# Mutations in an antibody Fv directed at a DUF4404 family protein

The target is a DUF4404 family protein from Gammaproteobacteria: MSKQRIRELLDELGQELGRSDVDDEALDLFKALDSDIREASEAEGASSGAADADDELMQRARELEARFASKHPNLELFLREIADTLGKLGI

The starting Fv, with its heavy chain (HC) and light chain (LC) each numbered sequentially, is: VH: EVQLVESGGGLVQPGGSLRLSCAASGFDIRKFGMHWVRQAPGKGLEWVASIFSFVDRTSYADSVKGRFTISADTSKNTAYLQMNSLRAEDTAVYYCARFALTYDSSDSSDDYGRAYWGQGTLVTVSS VL: DIQMTQSPSSLSASVGDRVTITCRASQSISNYLAWYQQKPGKAPKLLIYSASSLASGVPSRFSGSRSGTDFTLTISSLQPEDFATYYCQQYKSSPYTFGQGTKVEIK

Predicted starting complex, target first:
């Protein structure tokens, strides 16, 4: 259920980004994060590296959230929910 | 200056194929959703397909799924609509568009107060 | 899928009249609602975005409003150049649906 929610949030954020004027660096960071989160959700495993991978992904989402905070409040909100959900998965 | 220019329309028989092009200038199509919208003669506007190149996602109206393919060549700043297995009901003017942006900063930026549409290209499917 | 129910389908009005056109979304679309004007043989022209924000270069006699899933385009004093067909569009999520259109004709 949380894996499905993450994919839904990424889809919604992709549409919001497609109607937002953001810089190229932010777009590239999102593209990489989107791909990595989707791959991690498909790996299906708790492994010795899984918690570290989830922490890294959560931190990258938090960094993008902060990047959008002053100018793109809708993007910030989606990224906050993604980071919160990734934190739950890492517990 | 932002422009969208469609091309590739024409007369085709049922079951035939056409490829439409949408050449964009003044912005990078990688960054925004790009859309095809059609209008049959005397009818309203119908969304056909969308592409979000930055995440490699496409979507289609049910009426065209499996027959039409939207794509983009971001190095040419051009979106495409490949139309296969054409039917009479596909007869329409086809517009490419970039829809309105979500955020309005109230500054003088033209992008936040604008949507961009081409002038359209006519596709006629007739025996 | 999000349905957009636009009404009326047509209306007749005189120059100077106040004109109101409505759209109802079948589910929440937040403020992702646009109003377009279209004249024969031309591409649609954006009038209102984000439900209530006036597009660049559009006269202030045009306004948009939202109450929940109900959206309204108002022309406060109709001008000769306003005789056209008007469409609402939700652009929240695919399928990016349009209303059926409202043709505004001279009385």
């Amino acid at each position: 259920m949380s894996k499905q929610r993450i994919r839904e949030l990424l889809d919604e954020l992709g549409q919001e980004l497609g109607r937002s004027d953001v810089d190229d660096e932010a777009l590239d960071l999102f593209k990489a994060l989107d791909s990595d989160i989707r791959e991690a959700s498909e790996a299906e495993g708790a492994s010795s590296g899984a918690a570290d991978a989830d922490d890294e992904l959560m931190q990258r989402a938090r960094e993008l959230e902060a990047r959008f905070a002053s100018k793109h409040p809708n993007l910030e909100l989606f990224l906050r929910e993604i980071a919160d959900t990734l934190g739950k998965l890492g517990i | 200056e932002v422009q969208l220019v469609e091309s590739g329309g024409g007369l085709v028989q049922p079951g035939g194929s056409l490829r439409l092009s949408c050449a964009a200038s003044g912005f990078d199509i990688r960054k925004f959703g790009m859309h095809w919208v059609r209008q049959a003669p005397g009818k309203g506007l119908e969304w056909v397909a969308s592409i979000f190149s930055f995440v490699d996602r496409t979507s289609y109206a049910d009426s065209v799924k499996g027959r039409f393919t939207i794509s983009a060549d971001t190095s040419k700043n051009t979106a495409y609509l490949q139309m296969n297995s054409l039917r009479a009901e596909d007869t329409a003017v086809y517009y490419c568009a970039r829809f309105a942006l979500t955020y309005d900063s109230s500054d003088s930026s033209d992008d936040y107060g604008r949507a961009y549409w081409g002038q359209g290209t006519l596709v006629t499917v007739s025996s | 899928d999000i349905q957009m129910t636009q009404s009326p389908s047509s209306l007749s009005a005189s120059v100077g009249d106040r004109v109101t056109i409505t759209c109802r979304a079948s589910q929440s679309i937040s403020n992702y609602l646009a109003w377009y004007q279209q004249k024969p043989g031309k591409a649609p022209k954006l009038l209102i975005y984000s439900a209530s924000s006036l597009a660049s270069g559009v006269p202030s006699r045009f306004s948009g409003s939202r109450s929940g899933t109900d959206f309204t385009l108002t022309i406060s004093s109709l001008q000769p150049e306003d005789f056209a067909t008007y469409y609402c569009q939700q652009y929240k999520s695919s399928p990016y649906t349009f209303g059926q259109g409202t043709k505004v004709e001279i009385k």

All structures and changes in binding described here are computed rather than measured.

## HC D56Y and LC K92Y/Y96S

The mutant HC D56Y with LC K92Y/Y96S is predicted to bind far worse than the starting design, which remains the template. In the template, LC Y96 hydrogen-bonds to target Q15, the LC K92 backbone bonds to target R19, and HC D56 grazes target K31. Serine may be too short to reach Q15, but the mutant has no reliable pose in which to check this.

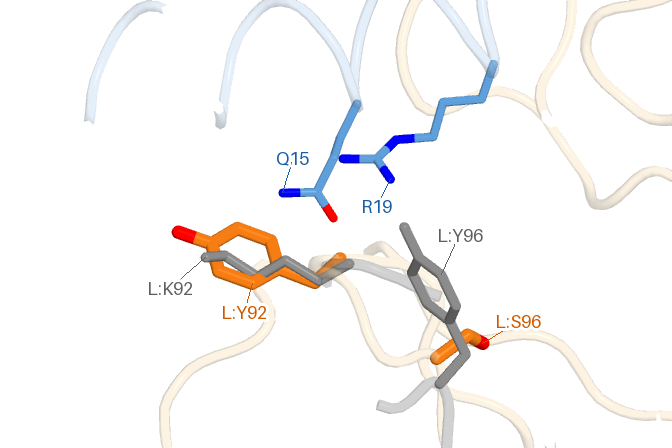
LC K92Y/Y96S overlaid on the template pose near target Q15 and R19, with old side chains gray, new ones orange and target residues blue. Throughout, dashed lines are the polar contacts of just the one model drawn; the discussion ignores those that don't recur across predictions.

## HC G33A

The binder bearing HC G33A is predicted to engage the target more tightly and becomes the template. This CDR-H1 position keeps its backbone hydrogen bond with target G18, and the new methyl group packs against that residue. Glycine has no side chain, so it probably leaves a hollow on the target helix that alanine can fill.

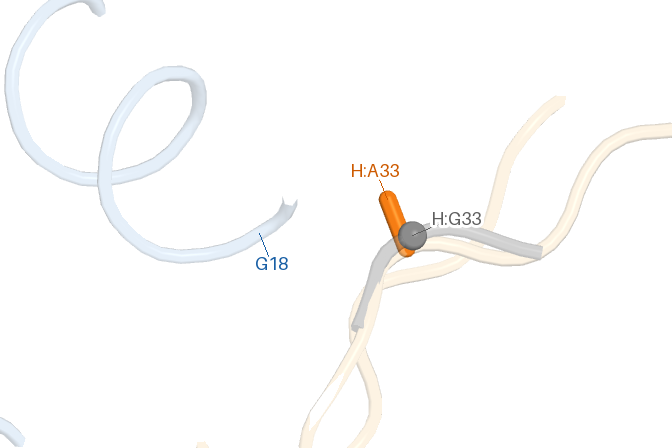
HC G33A beside target G18.

## HC T102Q

In the HC T102Q mutant, predicted binding is about as strong as in the template, which is retained. Glutamine gives up threonine's hydrogen bonds to target E16 and R19, but preserves the backbone-to-backbone bond with R19 and packs against that residue. The main chain may matter more than the side chain at this CDR-H3 position.

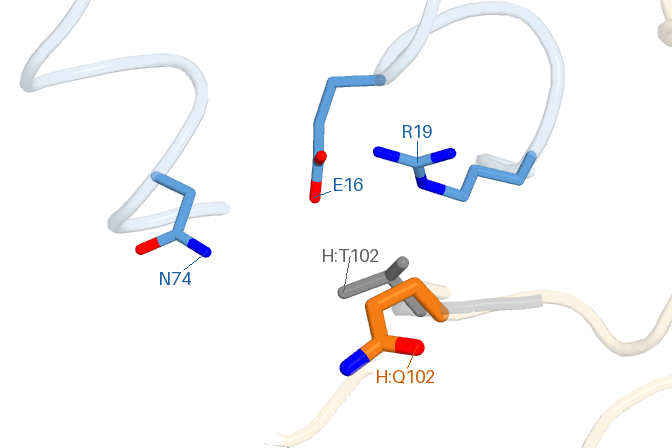
HC T102Q with target E16, R19 and N74.

## HC K31R/R57K and LC K92R

Computationally, HC K31R/R57K with LC K92R binds less favorably than the template and is set aside. HC R31 reproduces the lysine's contacts, including salt bridges to target D21 and D24, and LC R92 gains a salt bridge to target E12. However, HC K57 retains target D11 while losing D34 and the L10 backbone, and LC S94 loses its bond to target Q15. Lysine plausibly cannot span the partners that arginine's broad guanidinium group reaches, although that mutation is not isolated.

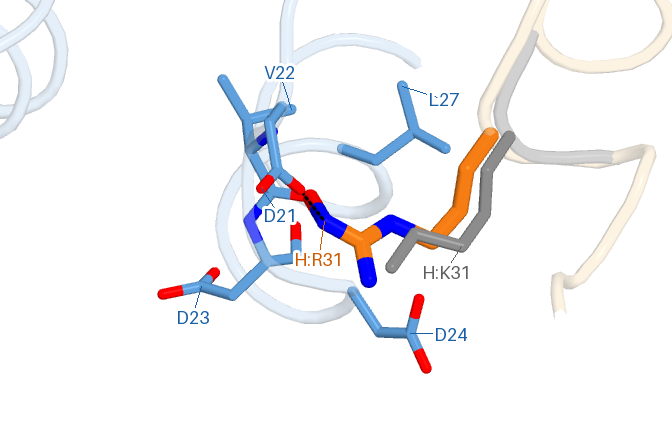
HC K31R with target D21, V22, D24 and L27.

## HC V55E/A100T/D104G/S105H

With HC V55E/A100T/D104G/S105H, the complex is expected to form far less readily, and the template stands. HC V55 normally packs against target F30 and K31, while the other positions only brush target R19, H72 and K71. A carboxylate beside the F30 ring could be costly, but without a dependable model the cause stays open.

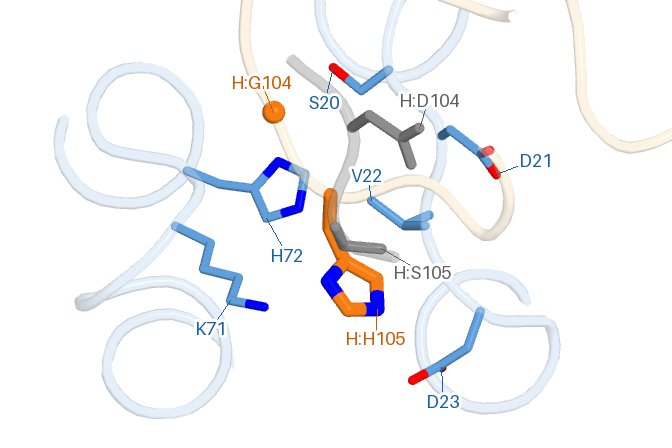
HC D104G/S105H overlaid on the template pose near target D21, K71 and H72.

## HC L101T/D104E and LC K92I/S93G

Predicted affinity falls steeply for HC L101T/D104E with LC K92I/S93G, so none of these mutations is kept. No credible pose emerges. In the template, HC L101 packs against target R19 and the LC K92 backbone bonds to it. A shorter threonine could cover less of the arginine, and glycine could loosen CDR-L3.

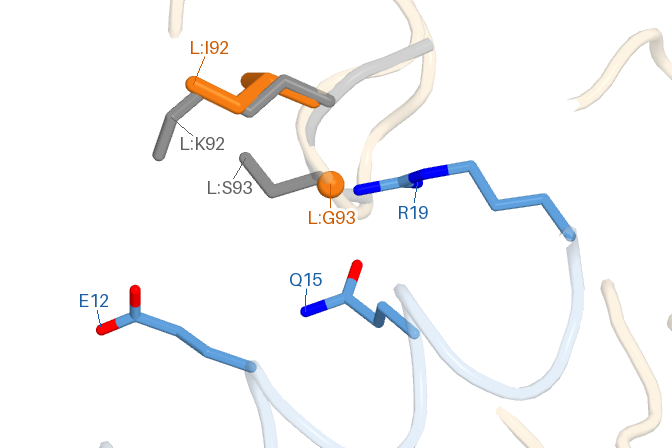
LC K92I/S93G overlaid on the template pose near target E12, Q15 and R19.

## HC T102W/S105P and LC Y32A

The binder bearing HC T102W/S105P and LC Y32A is modelled as engaging far less tightly, leaving the template unchanged. HC T102 and LC Y32 both contact target E16 and R19 in the template. Tryptophan may crowd this site while alanine strips away packing, although the mutant's placement is too uncertain to tell.

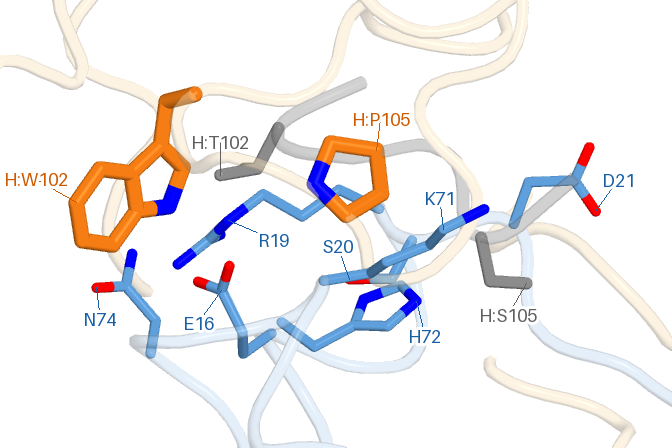
HC T102W/S105P overlaid on the template pose near target E16, R19 and K71.

## HC T102S and LC K92R/S93L

In the mutant combining HC T102S with LC K92R/S93L, predicted binding is stronger, and it becomes the template. HC S102 still bonds to target E16 and the R19 backbone. LC R92 adds a salt bridge to target E12, and LC L93 packs against the same glutamate, where serine had only grazed target Q15. This new hold on E12 may outweigh the lost packing of HC F52 on target G18. LC K92R also appeared in a weaker mutant, so its salt bridge does not guarantee a gain.

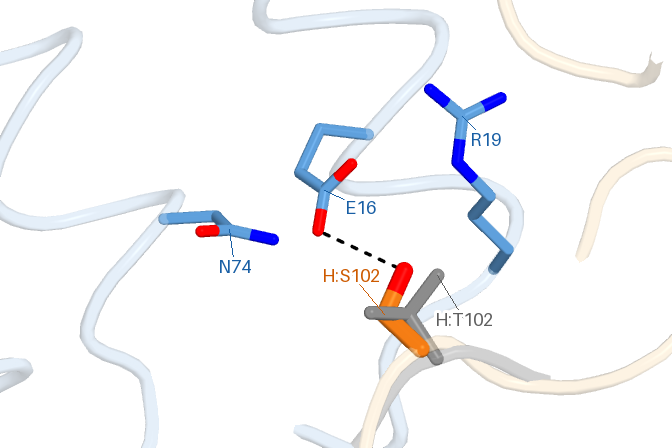
HC T102S with target E16, R19 and N74.

## HC F52I/A100N/R114K and LC L93S

Computationally, HC F52I/A100N/R114K with LC L93S binds far less favorably and is discarded. Restoring LC S93 removes the packing on target E12, and HC K31 loses its salt bridge to target D21. HC I52 still packs on target Q15, HC N100 makes only glancing contact, and HC position 114 has no steady partner before or after. With some packing also gained elsewhere, the contacts do not fully explain so large a decline.

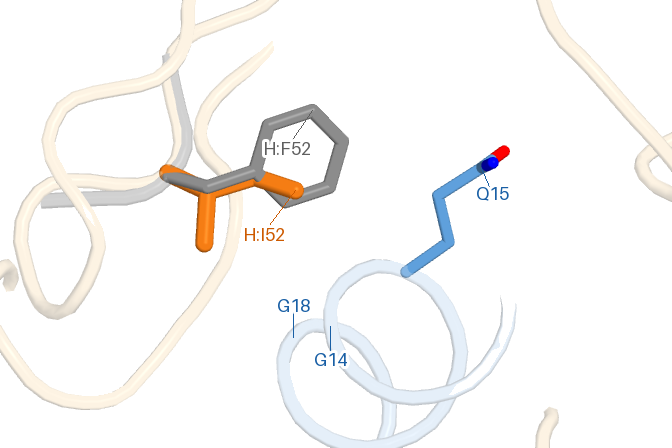
HC F52I with target G14, Q15 and G18.

## HC F32I/R57T and LC Y96W

If the binder acquires HC F32I/R57T and LC Y96W, the complex is expected to form far less readily, so the template is kept. The mutant cannot be placed with confidence. Threonine lacks the charge with which HC R57 pairs with target D11 and D34. The other mutations remove the HC F32 ring from target D21 and the LC Y96 hydroxyl from target Q15, and any of these losses could contribute.

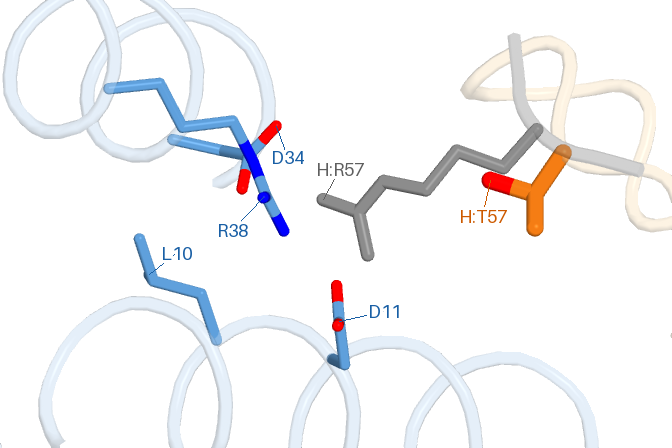
HC R57T with target L10, D11, D34 and R38.

## HC F54P/L101W/S102P/S108A

The affinity predicted for HC F54P/L101W/S102P/S108A is sharply lower, and the template is unchanged. No trustworthy pose is obtained. Proline cannot replace the HC F54 ring lying across target G14, L17, G18 and L27. At HC 102, it also removes the amide hydrogen, which may disrupt backbone pairing with target R19.

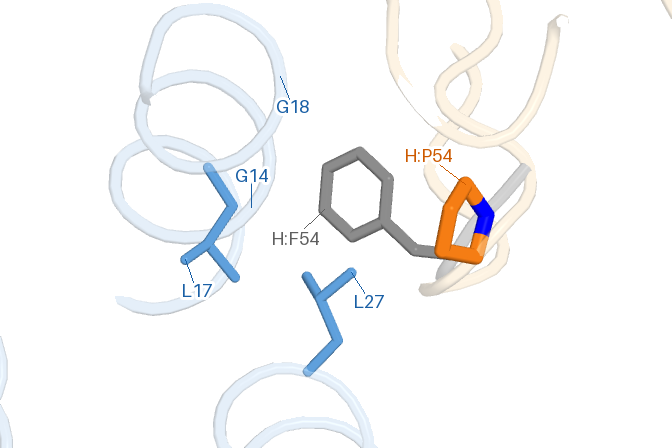
HC F54P with target G14, L17, G18 and L27.

## HC Y103P/D104E/S105T and LC Y32V

The binder bearing HC Y103P/D104E/S105T and LC Y32V is predicted to engage more tightly and becomes the template. Both tyrosines relinquish hydrogen bonds to target E16 and N74, and HC P103 no longer packs on target H72 to N74, though LC V32 still packs on target R19.

In exchange, HC E104 forms a salt bridge with target K71 and packs on H72, where aspartate had no steady contact. HC T105 packs on target K71 and pairs with its backbone. This grip on the target loop apparently outweighs both the losses and the like charge of target D21 near HC E104, but no single mutation can be credited.

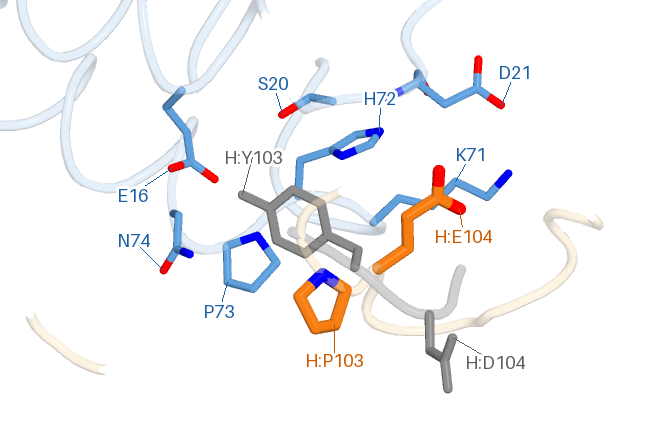
HC Y103P/D104E with target D21, K71, H72, P73 and N74.

## HC F54L/L101M and LC Y91L

In the HC F54L/L101M and LC Y91L mutant, predicted binding is far weaker, and the template stays. HC F54 packs on target L17, G18 and L27, while HC L101 and LC Y91 both lie against target R19. The replacements are all hydrophobic yet yield no reliable pose, which suggests that shape matters at one or more of these sites.

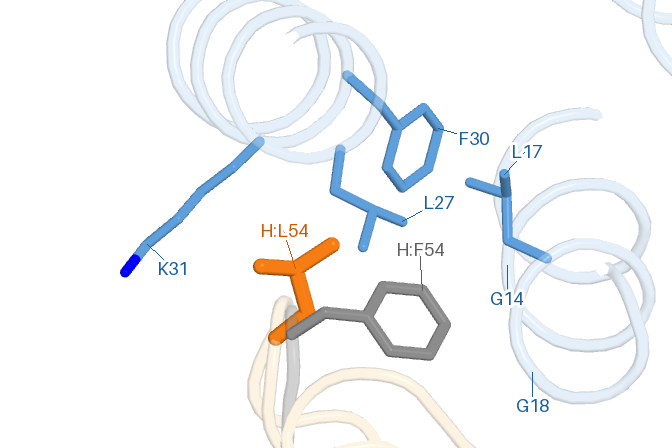
HC F54L with target L17, G18, L27 and F30.

## HC R57M

Computationally, HC R57M binds less favorably and is not adopted. Methionine packs on target D11, G14 and Q15 but forfeits the salt bridges to D11 and D34. Contacts shift elsewhere too: HC F32 leaves target S20 and D21, and HC S102 trades its bond to target E16 for one to R19. This single mutation suggests that pairing with the aspartates is worth more than the new packing and the relief of repulsion from target R38.

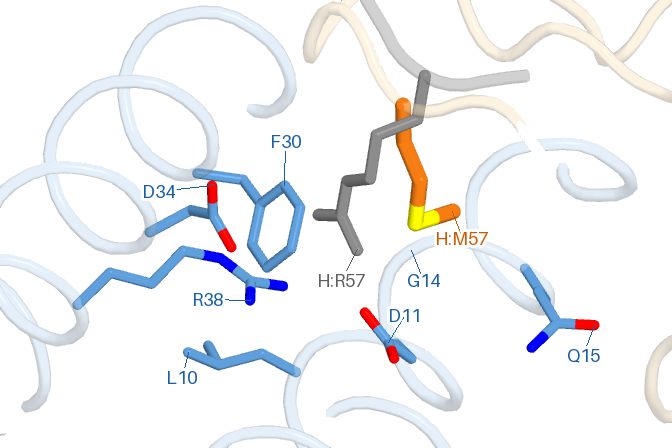
HC R57M with target D11, G14, Q15, D34 and R38.

## HC L101F/S102K and LC S94I

With HC L101F/S102K and LC S94I, the complex is expected to form far less readily, and the template is retained. The mutations enlarge the HC residues that meet target R19 and the LC residue whose backbone bonds to target Q15. Crowding, or repulsion between the lysine and R19, is plausible, but no dependable pose distinguishes them.

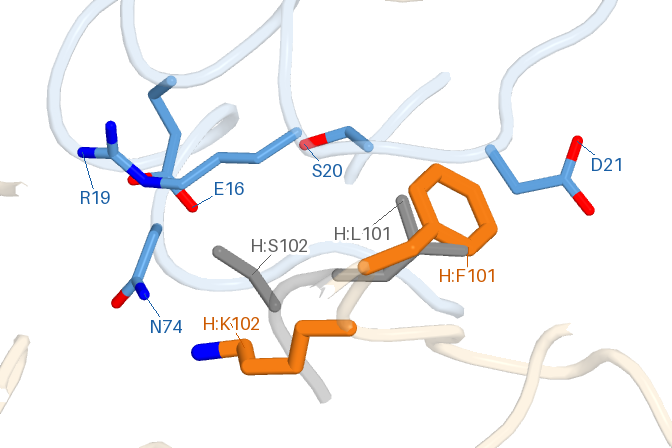
HC L101F/S102K overlaid on the template pose near target E16 and R19.

## The resulting design and the target's preferences

The best design carries HC G33A/T102S/Y103P/D104E/S105T and LC Y32V/K92R/S93L. It has a confidently modelled interface and is predicted to bind far better than the starting Fv: VH: EVQLVESGGGLVQPGGSLRLSCAASGFDIRKFAMHWVRQAPGKGLEWVASIFSFVDRTSYADSVKGRFTISADTSKNTAYLQMNSLRAEDTAVYYCARFALSPETSDSSDDYGRAYWGQGTLVTVSS VL: DIQMTQSPSSLSASVGDRVTITCRASQSISNVLAWYQQKPGKAPKLLIYSASSLASGVPSRFSGSRSGTDFTLTISSLQPEDFATYYCQQYRLSPYTFGQGTKVEIK

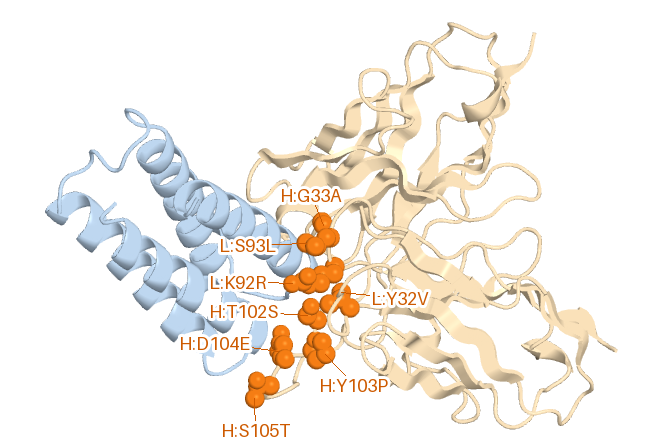
The final complex, with the target pale blue, the binder pale orange and side chains that differ from the start as orange spheres.

The predictions favor close packing around target G18 and R19. G18 suits alanine at HC 33, the only gain traced to a single mutation, with the HC F54 ring alongside. R19 is held by HC L101, LC V32 and LC Y91 and by backbone bonds, including that of HC 102, where serine, threonine and glutamine are all accommodated.

Around this center, the models favor complementary charges: HC R30 and K31 near target D24, HC R57 between target D11 and D34, and LC R92, backed by LC L93, at target E12. The target's K71 and H72 loop suits glutamate and threonine at HC 104 and 105, while target Q15 is met by HC F52, LC S94 and LC Y96.

The predictions argue against giving up the arginine at HC 57. Replacing HC F54, HC L101 or LC Y96, or placing tryptophan, proline or lysine at HC 102, also accompanies large predicted losses, although always alongside other mutations.